# A helical minibinder against a PUB domain-containing protein from Ditylum brightwellii

The binder covers a mixed surface on this Ditylum brightwellii PUB domain-containing protein: a helical patch of methionine, leucine and tyrosine, flanked by basic side chains and by a strand and loop bearing tyrosine and asparagines. The 78-residue minibinder meets it with helices 2 and 3.

Target sequence: MAALSKALQILSFTTTTNTNNKAGINMLYLYLRNLSNHPTVPRYRKIYTNNATYSKNVVLLDGGKELLKSVGFEEFASVLEWNDGEDDDGEEGGENRLALVKDAVAALELLKYGKKKD

Starting binder: SKLEESISKEIEANKDNPANLADVVMKAQLNLENIKDELAEAKDKGSPASLEKMRIAKILRKMIKKAPKALDRAEAKQ

Modelled complex:
Amino acid sequence: MAALSKALQILSFTTTTNTNNKAGINMLYLYLRNLSNHPTVPRYRKIYTNNATYSKNVVLLDGGKELLKSVGFEEFASVLEWNDGEDDDGEEGGENRLALVKDAVAALELLKYGKKKD
Amino acid sequence: SKLEESISKEIEANKDNPANLADVVMKAQLNLENIKDELAEAKDKGSPASLEKMRIAKILRKMIKKAPKALDRAEAKQ
Repeated sequence: MAALSKALQILSFTTTTNTNNKAGINMLYLYLRNLSNHPTVPRYRKIYTNNATYSKNVVLLDGGKELLKSVGFEEFASVLEWNDGEDDDGEEGGENRLALVKDAVAALELLKYGKKKD
Repeated sequence: SKLEESISKEIEANKDNPANLADVVMKAQLNLENIKDELAEAKDKGSPASLEKMRIAKILRKMIKKAPKALDRAEAKQ
């Protein structure tokens, strides 16, 4: 919870001060929405980080990779991989991480549409 | 359409490269999200520009449905 809140604060501040972050916010949203909707589908538990689209839109976005890690993605050489925490001692491990994913999706939706004050 | 052919060529060219296939899918999804936002904000949803965006969105939805199968196949080969 604390890591998620910190990442969201960074993202909120970044989007206030830089208008060119729309693609990065949308990428984070799509990664997490896909996972939230299909948490058992392996392709949605994996983000390939060795491509220009990820580097341009997520790595350069302050708070972007931190958000992904805050909901359970772990960094390896060329991928981020999400596990549901089922192997942790808690029967709630997987639900806890999936709940973080769903919280992040809701927060990103607010961030995307909260910028439309006009 | 040229868009559908372009995406199909990109998928075939990268059929053994899961990272690049995932990128093809994400770029299509990003385009679709942008188009959905533009259509929601459009004053005249019947304009030629809006109708063209709806046409593009239909193609992108089709490709987003098809491309993950190629990704799954590429990942299974690893």

All structures here are computed, and every verdict on binding comes from a prediction about the interface, not a measurement. Each round makes substitutions in the template, meaning the best design so far, and is compared with it.

## Along the binder's helix 2

Round 1 is D37E, whose predicted affinity comes out about even with the template's. Binder Asp37 forms a salt bridge with target Lys22, and the longer glutamate keeps it while also reaching Lys112. Exposed ion pairs compete with water, which may be why this adds so little. Asp37 stays.

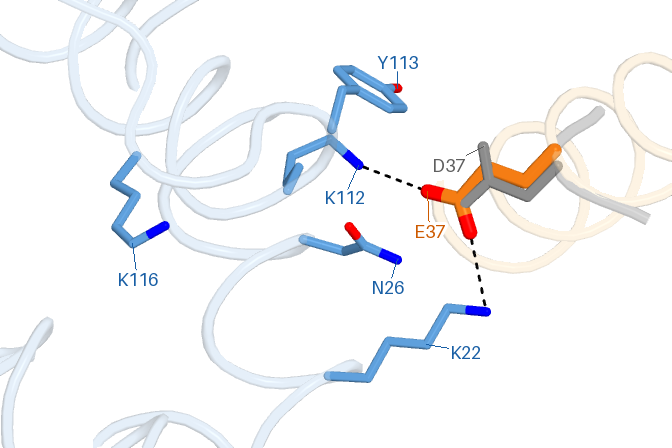
D37E near target Lys22 and Lys112, with the old side chain gray, the new one orange and target residues blue. Throughout, dashed lines are the polar contacts of just the one model drawn; a bond that most other predictions lack is treated as absent in the text.

In round 2, M26Y/Q29M/E52A is modelled as affinity-enhancing and becomes the template. Binder Tyr26 lies against target Met27, Leu30 and Tyr31, as the methionine did, and adds a hydrogen bond to Asn34. Binder Met29 keeps the glutamine's contact with target Leu30 but gives up its bond to Asn34. Position 52 has no lasting target contact either way. More nonpolar cover for the patch plausibly helps, though this round cannot apportion the credit.

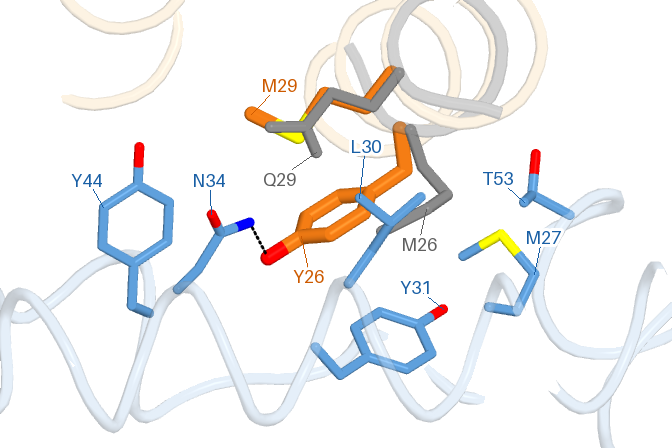
M26Y and Q29M beside target Met27, Leu30, Tyr31 and Asn34.

Round 3's Y26H/K36N/Q78H is predicted to bind far worse than the template and is dropped. It yields no reliable bound structure. In the template, binder Lys36 sits near the like charge of target Arg33, and Gln78 only grazes the target. Swapping the well-packed Tyr26 for a smaller, more polar ring is therefore my main suspect, though it is not tested alone.

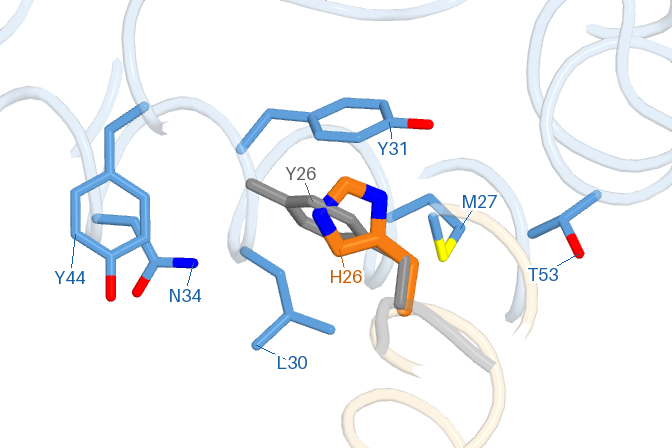
Y26H with target Met27, Leu30, Tyr31 and Asn34.

## Around target Arg43, Tyr48 and Thr53

Round 4, P68I, gives tighter computed binding and is carried forward. Proline and isoleucine both rest against target Arg43, so the contacts don't explain the gain. Isoleucine may fit the arginine's aliphatic stem better, or its backbone NH may steady helix 3.

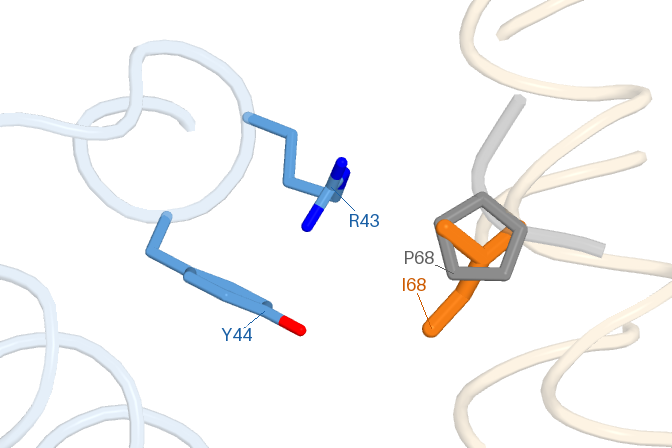
P68I next to target Arg43 and Tyr44.

In round 5, the predicted affinity of D23F falls behind, so Asp23 stays. This binder aspartate nestles against target Asn51 and hydrogen-bonds to both the side chain and backbone of Thr53. Phenylalanine can make neither bond and only brushes Asn51 and Tyr54. The backbone bond from binder Ala19 to target Asn51 also disappears. The site seems to need a compact hydrogen-bond acceptor.

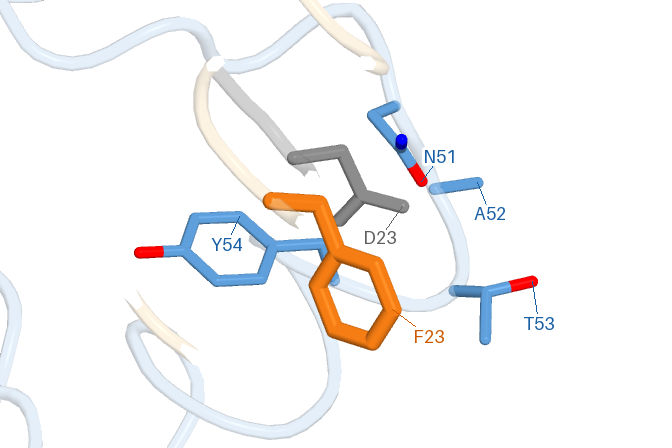
D23F beside target Asn51, Thr53 and Tyr54.

Round 6, A19G/D23P/D72W, is modelled as strongly affinity-reducing and is discarded. No trustworthy complex emerges, and each substitution is a possible cause. Glycine removes the methyl that touches target Tyr48, proline takes away the Thr53 bonds while straining helix 2, and tryptophan cannot replace binder Asp72's salt bridge with target Arg43.

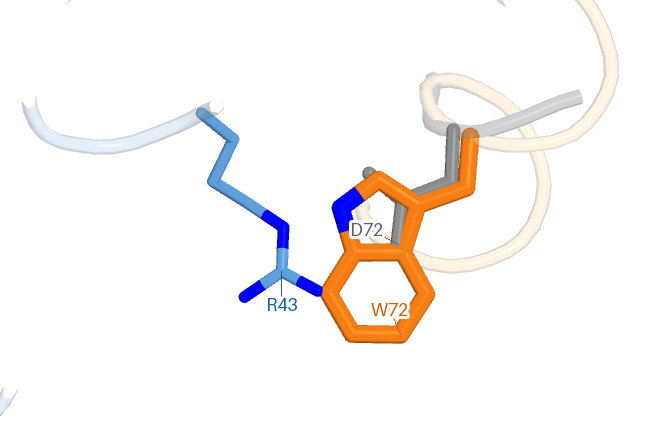
D72W near target Arg43, with the variant laid onto the template's pose.

In round 7, E75Q is expected to bind about as well as the template, which keeps Glu75. The glutamine preserves the hydrogen bond to target Tyr48 and also leans on Arg43. An amide evidently serves here, suggesting that the charge is dispensable.

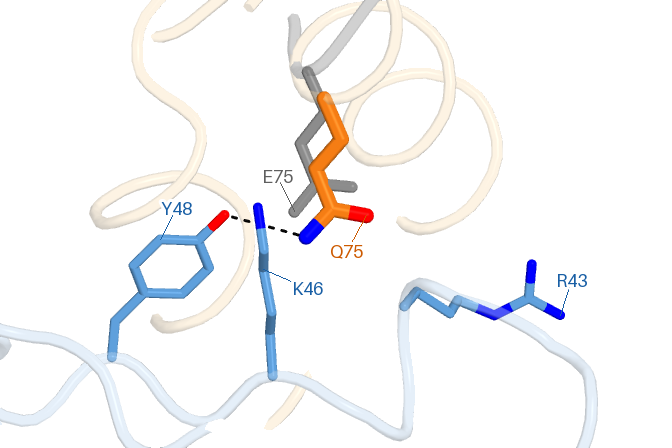
E75Q among target Arg43, Lys46 and Tyr48.

## Charged positions on helices 2 and 3

For round 8, A19P/E33R, computed binding is much weaker, and the pair is rejected. There is no credible docked structure to inspect. Binder Glu33 had paired with target Arg33 and Lys112, so an arginine would probably be repelled. Proline could also disturb the spot where binder Ala19 touches target Tyr48 and bonds to Asn51.

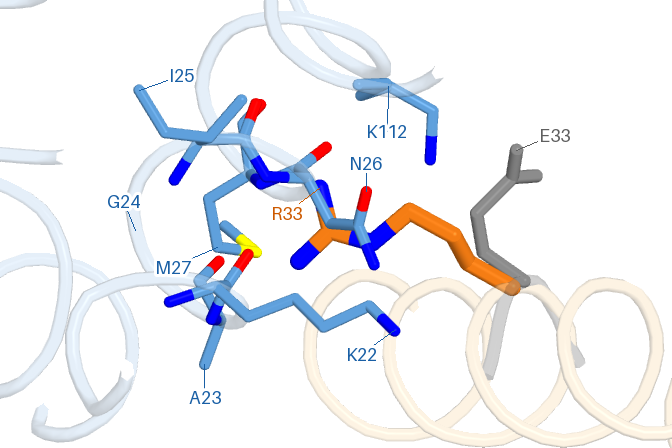
E33R overlaid on the template's pose, near target Asn26, Met27 and Lys112.

Round 9 is K58R, with a predicted affinity roughly level with the template's. Neither side chain makes a sustained target contact, as fits a conservative swap away from the interface. Lys58 is retained.

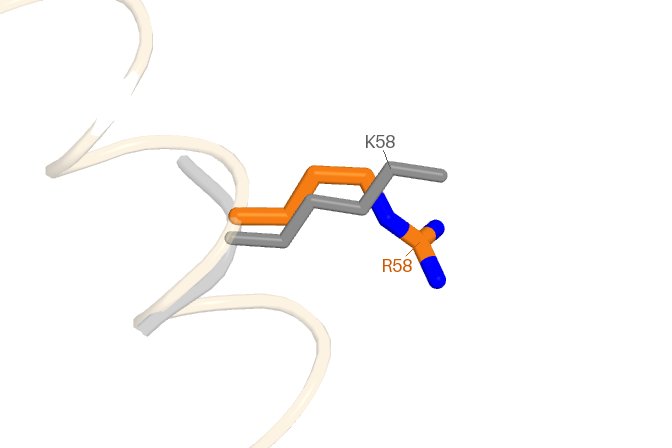
K58R, with no target residue close enough to draw.

In round 10, E33S/N34D is modelled as about affinity-neutral and is not adopted. Binder Ser33 gives up the glutamate's salt bridges and its packing on target Tyr29, while binder Asp34 loses the asparagine's hydrogen bond to target Asn26. Meanwhile, binder Asp37 settles against target Tyr113, and binder Lys36 no longer sits near target Arg33. Either these shifts compensate or the lost contacts are worth little.

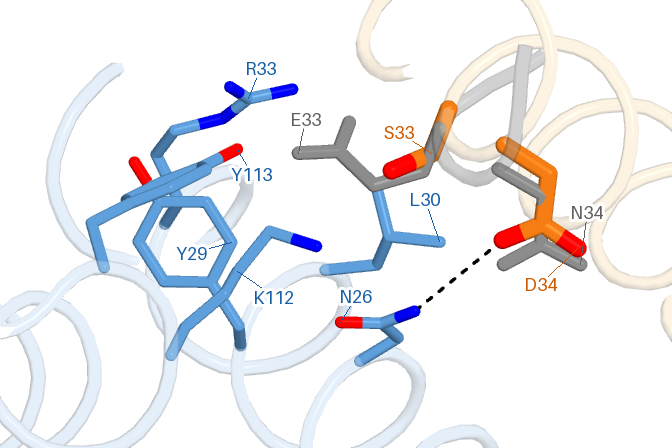
E33S and N34D near target Asn26, Tyr29, Arg33 and Lys112.

Round 11's D23S/D72E/E75K is predicted to bind far worse and is set aside. It cannot be placed on the target with confidence. Serine is probably too short to reproduce binder Asp23's bonds to target Thr53, glutamate may shift the pairing with Arg43, and binder Lys75 brings positive charge toward an already basic area. Their effects cannot be separated.

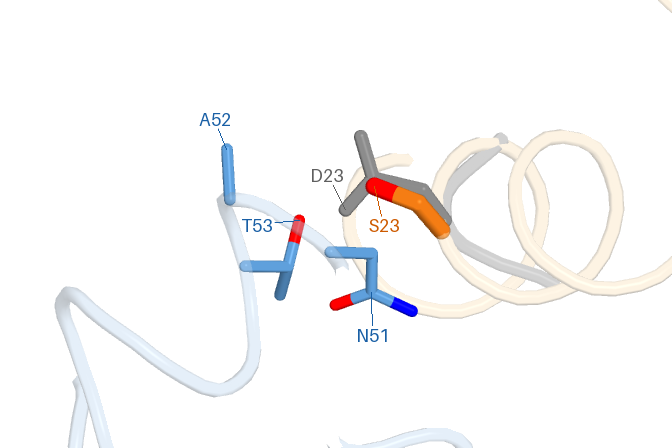
D23S laid onto the template's pose beside target Asn51, Ala52 and Thr53.

Round 12, K36E, leaves computed binding essentially unaltered, and Lys36 remains. The substitution removes a like charge near target Arg33, but the glutamate finds no steady partner. That apparent repulsion probably costs little, perhaps because lysine can swing into solvent.

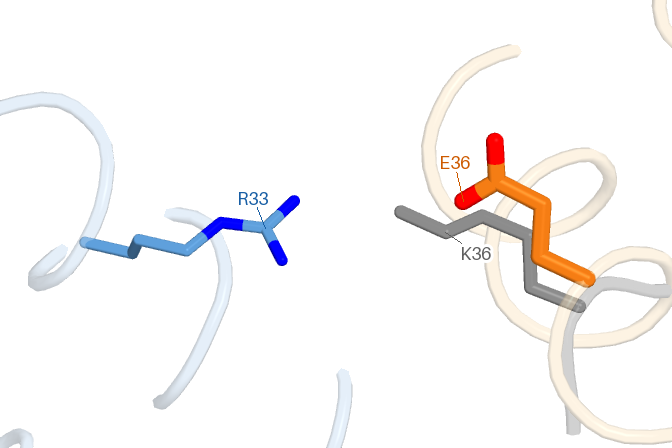
K36E and target Arg33.

## The target's Leu30 patch and its flanks

In round 13, the predicted affinity of the reversion M29Q comes out behind, so Met29 stays. Glutamine still touches target Leu30 and regains its hydrogen bond to Asn34. However, binder Leu30 loses contact with target Met27, and binder Glu33 with target Tyr29 and Lys112. This isolates one substitution from round 2 and suggests that nonpolar packing is worth more here than the hydrogen bond.

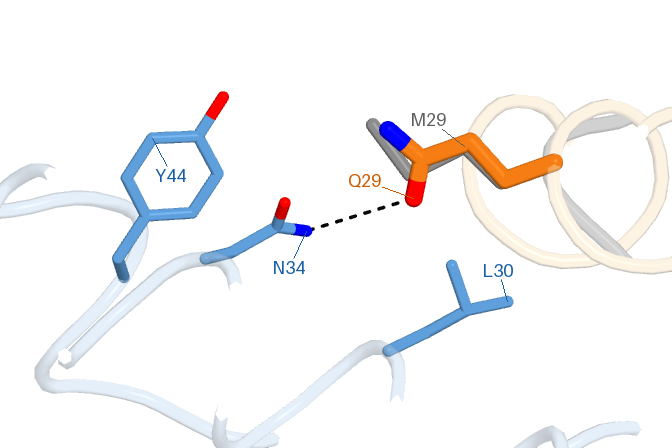
M29Q with target Leu30, Asn34 and Tyr44.

Round 14, Y26A/L30F/E33I, is modelled as sharply affinity-reducing and is not kept. Binder Ala26 hardly reaches the patch that the tyrosine covered. Binder Phe30 keeps target Asn26 and Met27 but trades target Leu30 for Ala23, and binder Ile33 meets target Leu30 in place of the glutamate's salt bridges. Binder Pro18 also lifts off target Tyr48. Since round 10 tolerates losing those bridges, I suspect the disrupted central packing.

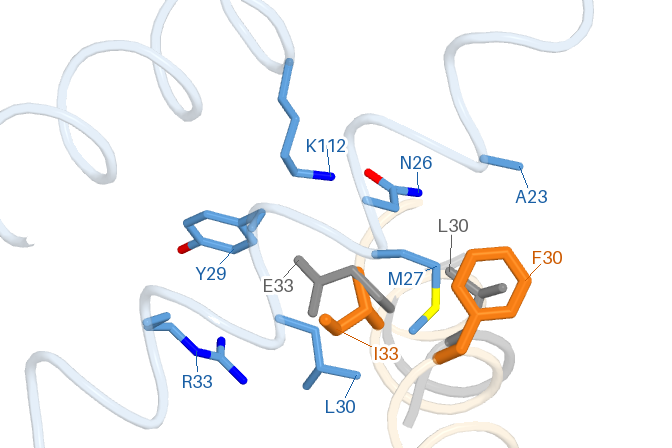
L30F and E33I near target Ala23, Asn26, Met27, Leu30 and Arg33.

In round 15, D72Q is expected to bind worse than the template, which retains Asp72. The salt bridge with target Arg43 gives way to a glancing contact. With nothing else substituted, this is the clearest sign that this ion pair contributes.

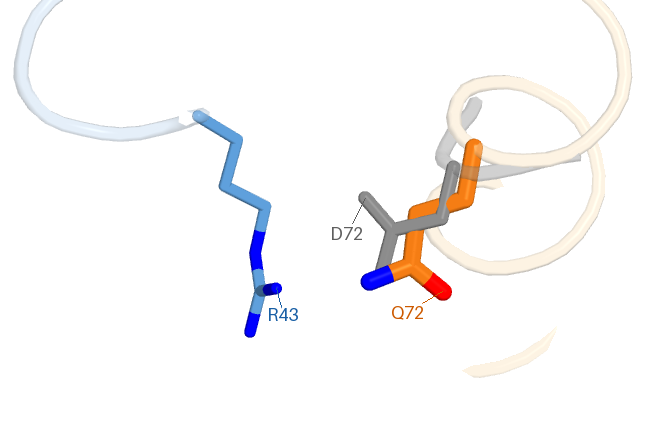
D72Q facing target Arg43.

Round 16, K27V/E33D, gives tighter computed binding and becomes the template. Binder position 27 only skims target Thr53, before and after. The shorter binder Asp33 keeps the salt bridge to target Arg33 but lets go of Tyr29 and Lys112. Binder Asp23 gains a hydrogen bond to target Asn51, plus packing and a backbone bond with Ala52. Binder Tyr26 loses its bond to target Asn34, and binder Asn34 its bond to target Asn26. The helix may be reseating in Asp23's favor, but neither substitution can be credited alone.

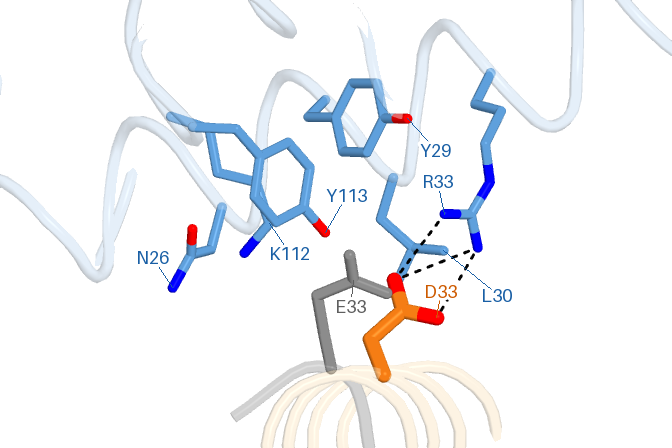
E33D with target Tyr29, Arg33 and Lys112.

In round 17, the predicted affinity of D23E/E75I comes out far behind, and the template stands. Binder Glu23 still bonds to target Thr53, but loses Ala52 and the hydrogen bond to Asn51. Binder Ile75 rests on target Arg43 and cannot bond to Tyr48. An overlong acid and a missing polar group could both contribute.

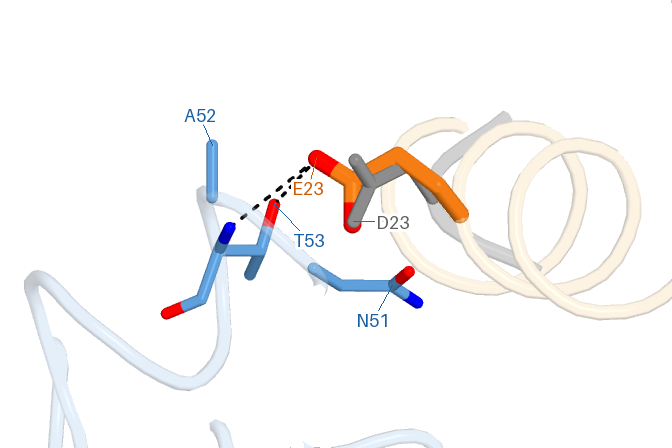
D23E beside target Asn51, Ala52 and Thr53.

## What this surface wants

The best design overall is the round 16 template, M26Y/K27V/Q29M/E33D/E52A/P68I relative to the start. It is predicted to bind far better than the starting binder, with a confidently modelled interface.

Final binder: SKLEESISKEIEANKDNPANLADVVYVAMLNLDNIKDELAEAKDKGSPASLAKMRIAKILRKMIKKAIKALDRAEAKQ

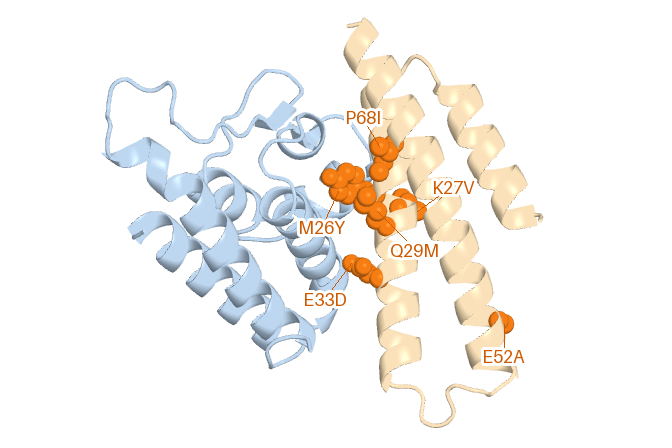
The final complex, with the target pale blue, the binder pale orange and side chains that differ from the start as orange spheres.

The predictions favor large, mostly nonpolar side chains over target Met27, Leu30 and Tyr31, supplied here by binder Tyr26, Met29 and Leu30. Beside them, they favor aspartate at binder position 23, fitted to target Asn51, Ala52 and Thr53. Every variant replacing it fares worse, though only phenylalanine is tested alone.

At target Arg43, the preferred binder residues are Ile68 for packing and Asp72 for charge. Target Tyr48 is covered by the binder's compact Pro18, Ala19 and Ala22, and takes a hydrogen bond from either glutamate or glutamine at 75. Binder Asp33 and Asp37 complement the basic rim, although that region tolerates several changes.

Going by the predictions, avoid glutamine at binder position 29 and losing the acid at 23 or 72. On weaker evidence from combined substitutions, also avoid shrinking Tyr26, putting proline at 19 or 23, and placing positive charge at 33 or 75.